Engineer: The target is a DUF1493 family protein from Yersinia: MVTDSDIEQRVIELFKKELPLVTTITFKKIPIKVDSVLQENFDFEDISDAADSYFKVFEVNYDNFDWRNYFPWKGKGFFSSKDPIQDKKPLTIRMFVESAKAGRWLYD

The starting minibinder is: GPLSREELRELVRDERENLREIREEYEEKERRKRMREMMREMMGGEERRIRERFGYRPPPNLDYPVMDEEMYFRLLFTLEILDILNEILNQ

The two are predicted to dock like this:
């Protein structure tokens, strides 16, 4: 049986591989943090592609997983400086890590 | 003080290596994305309908942008310049 620490690193590495690159305008790679809200930086297409790979690779039971809990995520209005109030749950790599340890999705 | 020719040579070499690594990673991720899109087209439209319904893009003024096609072409141009500088510095 693999350790919980090994599972965490393998899940993190999968998301780093599957999500698009984030760099500064001077081409410095920005690492994805395990507790960052994915919907703030990535669109549904990118997140769903990574999650599909995750469910396949880690064989996590996803009967309770529903994209409608996480999307659509609200963006700023074109003329607004304020972050909108979200009515969907944040989605983080840590949620995928904990679900892989449990063998099933934990958050719906 | 000012950079020696050797220090400049090493800076150019290091930056070329960094940009080549980023180029390769971006190109690989784009190939994987295109492959996934082709597979979805071949297997039916249900997943496309869901994707279109939930199509979200990050706000345009993010500090840490997802690398897009414009940034990729800037990277290629910068690499061409660094290749020329490397040739000059190593003659």
């Amino acid at each position: 049986m693999v350790t919980d620490s090994d599972i965490e690193q393998r899940v993190i590495e999968l998301f780093k591989k599957e999500l698009p690159l984030v760099t500064t305008i001077t081409f410095k790679k920005i690492p994805i943090k395990v507790d960052s809200v994915l919907q703030e930086n990535f669109d549904f297409e990118d997140i769903s592609d990574a999650a599909d790979s995750y469910f396949k690779v880690f064989e996590v039971n996803y009967d309770n997983f529903d994209w409608r809990n996480y999307f659509p995520w609200k963006g700023k209005g074109f003329f607004s400086s304020k972050d909108p109030i979200q009515d969907k749950k944040p989605l983080t790599i840590r949620m995928f890590v904990e679900s892989a340890k449990a063998g099933r999705w934990l958050y719906d | 003080g000012p950079l020696s020719r050797e220090e400049l040579r090493e800076l150019v070499r290091d930056e070329r290596e960094n940009l080549r690594e980023i180029r390769e990673e971006y190109e690989e991720k784009e190939r994987r994305k295109r492959m996934r899109e082709m597979m979805r087209e071949m297997m039916g439209g249900e997943e496309r309908r869901i994707r279109e319904r939930f199509g979200y893009r990050p706000p345009p003024n993010l500090d840490y942008p997802v690398m897009d096609e414009e940034m990729y072409f800037r990277l290629l141009f910068t690499l061409e310049i660094l290749d020329i500088l490397n040739e000059i510095l190593n003659q």

Analyst: All structures and binding effects here are computed predictions, not experimental measurements.

Engineer: The first mutant changes the binder by Val66Ile and Leu75Phe. Loop residue Val66 rests on target Pro20 and Phe42, and Leu75, in helix 3, on target Phe27. What happens?

Analyst: Computed binding goes down. Both larger side chains keep those partners, while binder Met67 replaces binder Ile22 against target Phe27. The extra bulk may fit less well, but the contacts give no clear explanation.

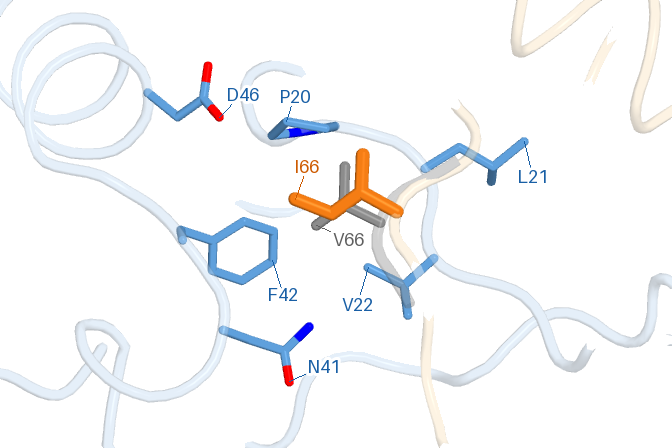
Val66Ile near target Pro20 and Phe42, with the old side chain gray, the new one orange and target residues blue. Each close-up shows one of several predicted models, with close polar atoms joined by dashes; only those that persist from model to model count as bonds in the text.

Engineer: From the start again, what about Arg32His, Val66Leu and Arg74Leu? Besides Val66, this replaces helix 1's Arg32, salt-bridged to target Glu18 near the like-charged Lys17, and helix 3's Arg74, which touches target Phe27 and hydrogen-bonds to the Ile25 backbone.

Analyst: The calculation disfavors it. His32 hydrogen-bonds to target Glu18 without a salt bridge, Leu66 loses steady contact, and Leu74 keeps only target Phe27. Any of these losses could matter.

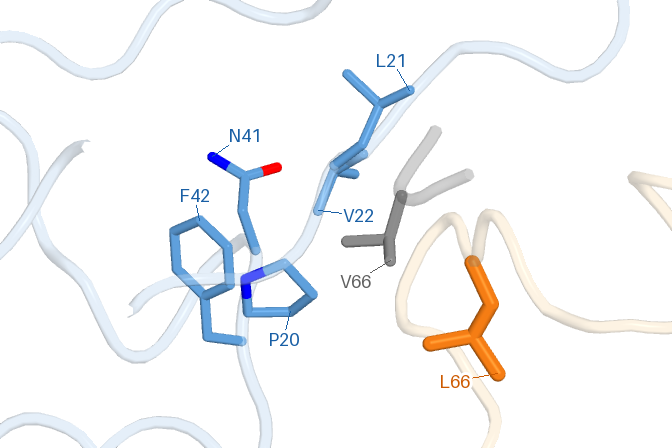
Val66Leu near target Pro20 and Phe42.

Engineer: And Leu19Ala, Arg34Met and Glu37Arg, all in helix 1? Leu19 touches target Phe27, Arg34 has no steady partner, and Glu37 sits near target Glu45.

Analyst: This is predicted to strengthen binding, and it becomes the incumbent, the design that further mutants build on. Arg37 forms a salt bridge with target Glu45, and binder Lys33 gains one with target Asp46. Ala19 and Met34 make no steady contact. Turning repulsion into attraction is a plausible reason, though no mutation is isolated.

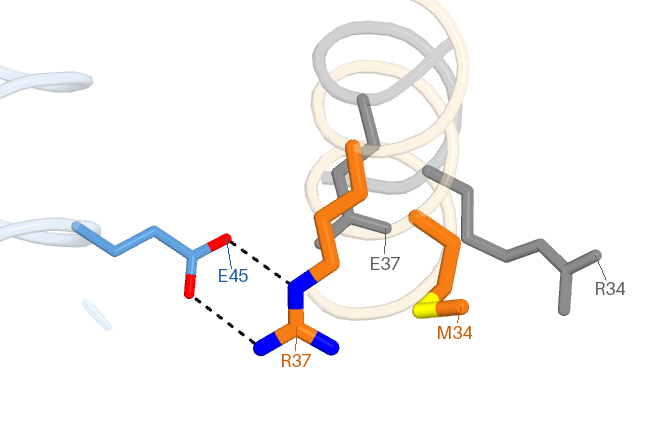
Glu37Arg and Arg34Met, with target Glu45.

Engineer: How about Glu25Phe, Pro59Met and Tyr64Lys? Glu25, in helix 1, touches target Leu21 and pairs with target Lys29. In the loop, Pro59 meets target Lys76, and Tyr64 lies against target Val22, Ile30, Asn41 and Phe42.

Analyst: Computed binding drops sharply. Phe25 and Met59 add packing, but position 25 loses its salt bridge and Lys64 retains only target Ile30. A flexible, charged chain probably substitutes poorly for a ring on that largely nonpolar patch.

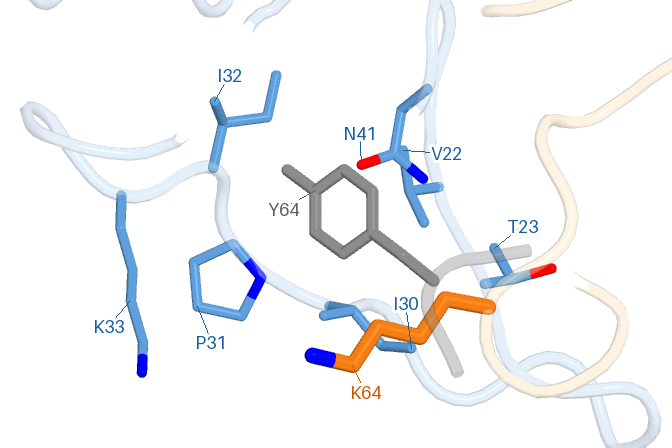
Tyr64Lys near target Val22, Ile30 and Asn41.

Engineer: Take Arg36Lys, Arg40Tyr and Thr78Gly. In helix 1, Arg36 pairs with target Glu18, and Arg40 with target Glu45 and Asp49. Thr78, in helix 3, grazes target Phe27.

Analyst: That is expected to be a weaker binder. Lys36 keeps its salt bridge, but Tyr40 only brushes target Asp49 and Asp52, and Gly78 has no steady contact. Binder Lys33 and Arg37 also lose their bridges, suggesting a poorer match to this acidic surface.

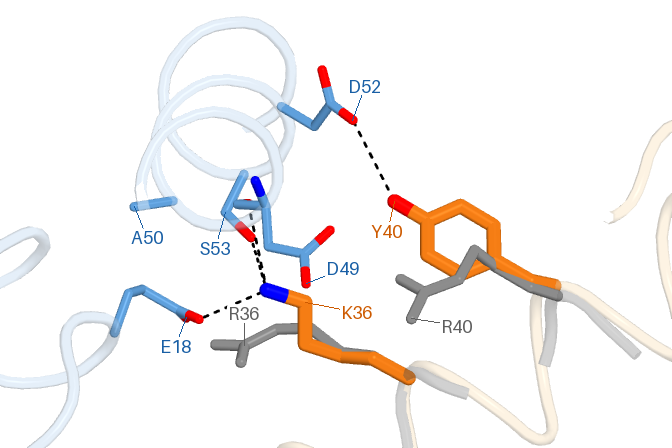
Arg36Lys and Arg40Tyr near target Glu18 and Asp49, with the old binder overlaid on the new pose.

Engineer: What do Ile22Phe and Arg32Tyr do in helix 1? Ile22 contacts target Thr23 and Lys29, while Arg32 now hydrogen-bonds to the backbone of target Lys17.

Analyst: They are predicted to weaken binding greatly. Phe22 adds target Leu21 and Phe27, and Tyr32 hydrogen-bonds to target Glu18. Yet binder Lys33, Arg37 and Arg40 each lose a salt bridge, so accommodating the rings may disturb pairing farther along the helix.

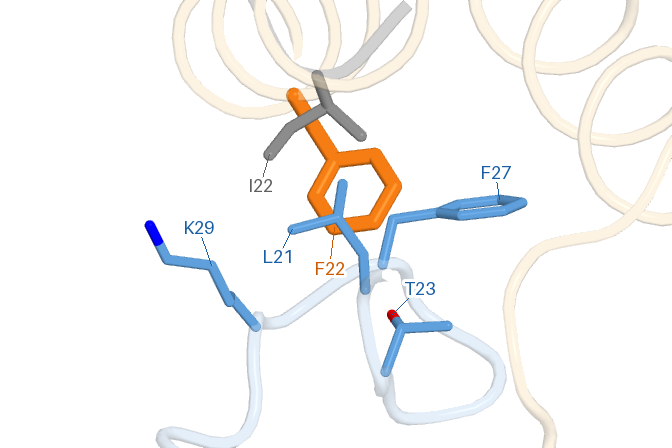
Ile22Phe among target Leu21, Thr23, Phe27 and Lys29.

Engineer: Consider Glu15Phe, Asn18Ser and Arg36Ser on the same helix. Glu15 pairs with target Lys28, Asn18 hydrogen-bonds to the backbone of target Phe27, and Arg36 bridges to target Glu18.

Analyst: The calculation strongly disfavors this mutant. All those polar links disappear, leaving Phe15 and Ser18 with glancing contacts. Serine is probably too short to do either of the jobs it inherits.

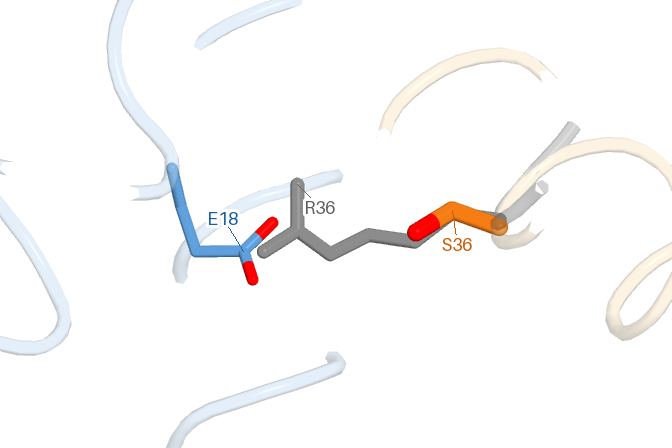
Arg36Ser and target Glu18, with the old binder overlaid on the new pose.

Engineer: What of Glu25Tyr, Pro65Leu and Arg74Leu? Glu25 pairs with target Lys29, loop residue Pro65 shares a backbone hydrogen bond with target Thr23, and Arg74 bonds to the backbone of target Ile25.

Analyst: Computed binding falls. Leu65 keeps the backbone bond and adds packing, and Tyr25 bonds to the backbone of target Lys16. These gains apparently fail to offset the polar links lost at binder positions 15, 18, 25 and 74.

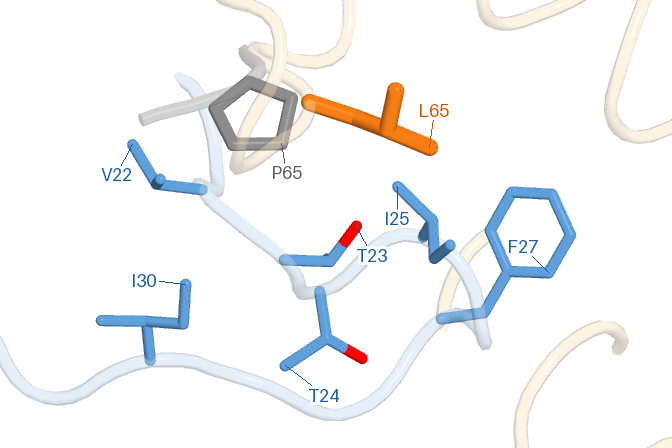
Pro65Leu beside target Thr23, Thr24, Ile25 and Phe27.

Engineer: And Arg40Tyr with Tyr56Ile? Arg40 bridges target Glu45 and Asp49, and Tyr56, in the loop, touches target Gly75.

Analyst: The pair is predicted to weaken binding. Neither replacement holds a steady contact, and binder Pro65 loses its bond to target Thr23. Removing a positive charge beside acidic residues probably contributes.

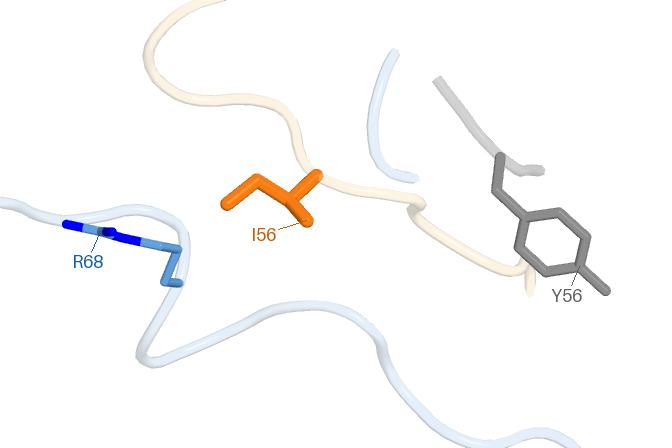
Tyr56Ile and target Arg68, with the old binder overlaid on the new pose.

Engineer: How do Lys33Tyr, Arg51Ala and Pro59Glu fare? Lys33 pairs with target Asp46, and Pro59 touches target Lys76. Arg51, in helix 2, contacts target Phe44 and Ser48 and bridges target Asp49 and Asp52.

Analyst: They are disfavored by the calculation, and the binder shifts position. Tyr33 only skims the surface, Ala51 keeps just target Phe44, and Glu59 finds no steady partner. Again, less positive charge seems to suit the acidic face poorly.

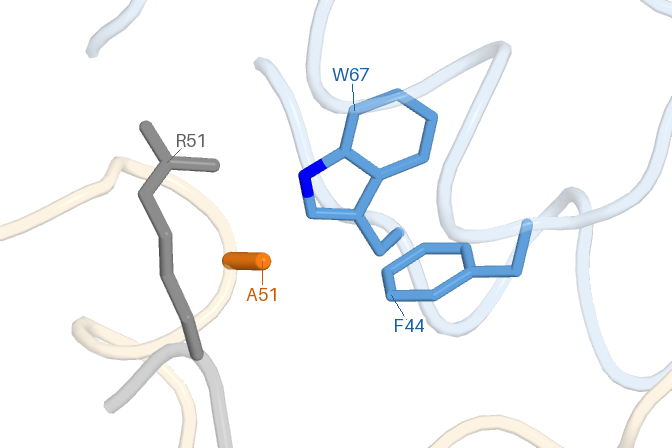
Arg51Ala near target Phe44 and Trp67, with the old binder overlaid on the new pose.

Engineer: Next come Arg32Asp, Tyr64Leu and Leu75Asn. Arg32 holds the backbone of target Lys17, Tyr64 covers the patch around target Val22 and Ile30, and Leu75 meets target Phe27.

Analyst: This is expected to be a far weaker binder. No reliable bound arrangement emerges, so contacts cannot explain the result.

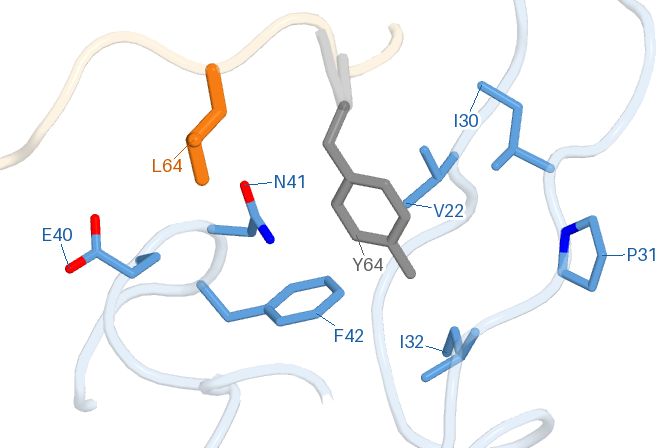
Tyr64Leu overlaid on the earlier design's pose, near target Val22, Ile30 and Phe42.

Engineer: Suppose Arg32Asp comes with Tyr64Gly, replacing those same partners of target Lys17 and the Val22 patch, while binder Leu75 stays?

Analyst: Computed binding is lower than the incumbent's. Both new residues make only faint contact. Glycine has no side chain to cover the patch, and aspartate may be unwelcome near target Glu18.

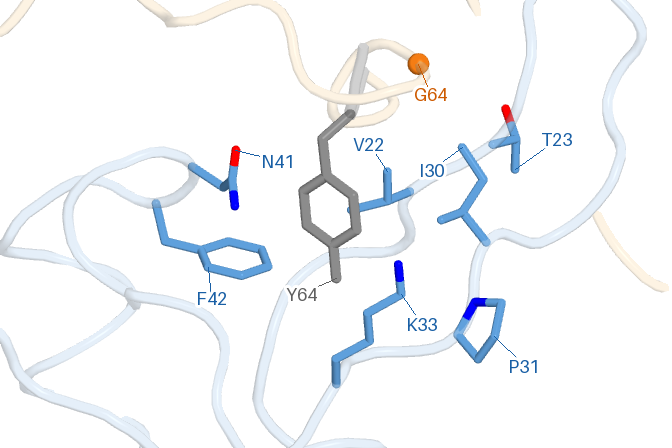
Tyr64Gly near target Val22, Thr23 and Ile30.

Engineer: What about Arg36Lys and Arg57Asn? Arg36 pairs with target Glu18 and leans on target Asp49, while loop residue Arg57 pairs with target Asp43.

Analyst: Predicted binding is essentially unchanged, and the incumbent stays. Lys36 preserves both contacts, and Asn57 trades the salt bridge for packing against target Asp43 and Phe44. Either positive side chain seems workable at position 36.

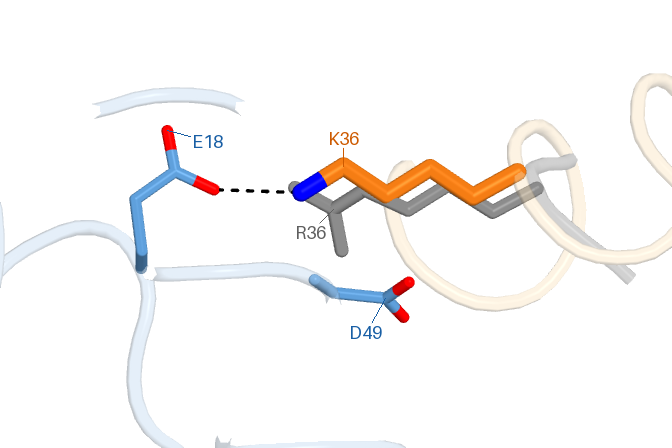
Arg36Lys beside target Glu18 and Asp49.

Engineer: And Glu15Gln, Pro65Phe and Arg74Leu? Glu15 bridges to target Lys28, while Pro65 and Arg74 bond to the target backbone at Thr23 and Ile25, respectively.

Analyst: A weaker binder is expected. Phe65 keeps the backbone bond and reaches target Ile25, and Leu74 settles against target Phe27. The added packing perhaps cannot repay the lost salt bridge at position 15 and hydrogen bond at position 74.

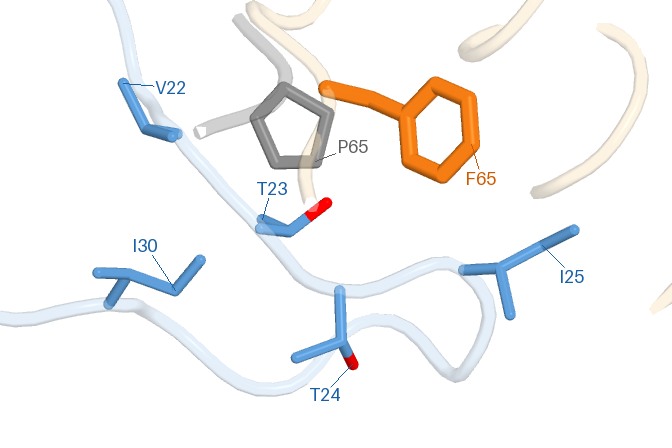
Pro65Phe near target Thr23 and Ile25.

Engineer: What happens with Arg20Leu and Lys29Arg in helix 1? Arg20 has no steady partner. The binder's Lys29 hydrogen-bonds to the backbone of target Lys16, Lys17 and Leu19, and touches target Pro20 and Leu21.

Analyst: Computed binding goes up, making this the incumbent. Arg29 keeps those contacts and adds packing against target Lys17, while binder Glu21 gains a salt bridge with target Lys29. Arginine's broad, donor-rich tip may suit the clustered backbone carbonyls. Leu20 makes no steady contact, but could contribute indirectly.

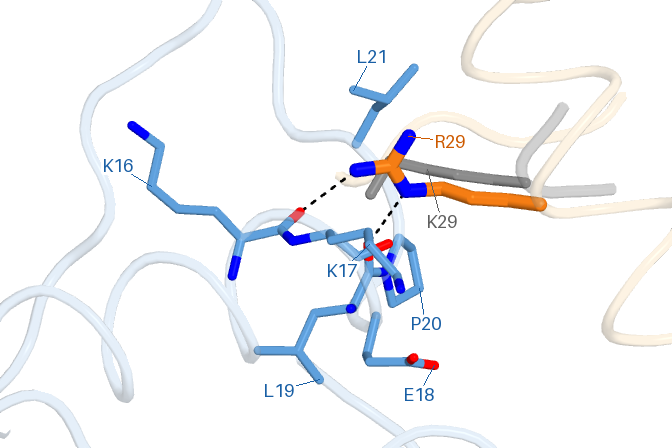
Lys29Arg beside target Lys16 through Leu21.

Engineer: On that design, how about Glu15Met, Pro65Phe and Thr78Ala? Glu15 pairs with target Lys28, Pro65 bonds to target Thr23, and Thr78 rests on target Phe27.

Analyst: They are predicted to weaken binding substantially. All three replacements make packing contacts, but the salt bridge is gone and the binder shifts. Binder Asn18 and Arg29 lose hydrogen bonds to the target backbone, which may help explain the drop.

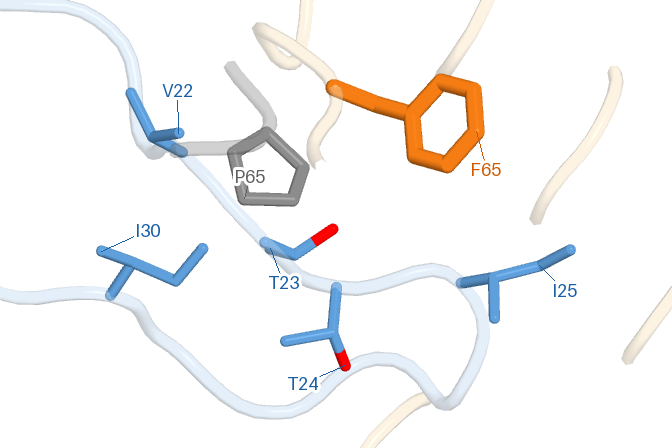
Pro65Phe near target Thr23, Thr24 and Ile25.

Engineer: Which design is best overall?

Analyst: The incumbent carrying Leu19Ala, Arg20Leu, Lys29Arg, Arg34Met and Glu37Arg, which is expected to be a far stronger binder than the start: GPLSREELRELVRDERENALEIREEYEERERRKMMRRMMREMMGGEERRIRERFGYRPPPNLDYPVMDEEMYFRLLFTLEILDILNEILNQ

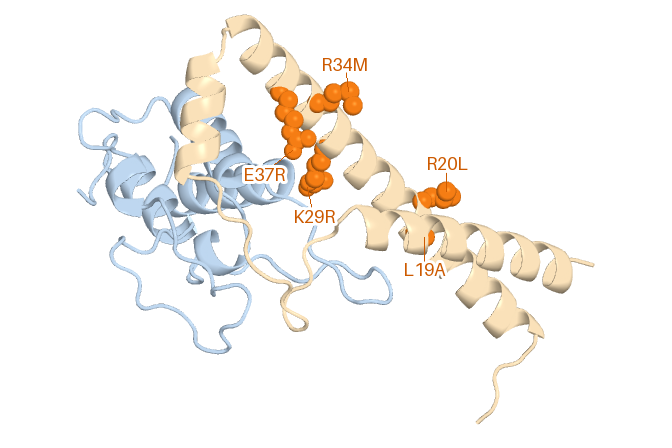
The final complex, with the target pale blue, the binder pale orange and side chains that differ from the start as orange spheres.

Engineer: What does this target want from a binder?

Analyst: The predictions favor long, positive side chains at binder positions 32, 33, 36, 37 and 40, facing target Glu18, Glu45, Asp46 and Asp49. Earlier in that helix they favor the opposite charge, with Glu15, Glu21 and Glu25 meeting target Lys28 and Lys29. Binder Asn18 and Arg29 supply hydrogen bonds to the target backbone.

For packing, they favor binder Tyr64 and Val66 around target Phe42, and binder Leu75 on target Phe27. Binder Pro65 and Met67 pair backbone to backbone with the target, while Phe54, never varied, covers target Phe44, Phe71 and Pro72.

They argue against shrinking binder Tyr64 or trading the helical salt bridges for bulk. Every mutant introducing phenylalanine or tyrosine is disfavored, even when it gains contacts. Because the mutations come in groups, these preferences for single positions remain inferences.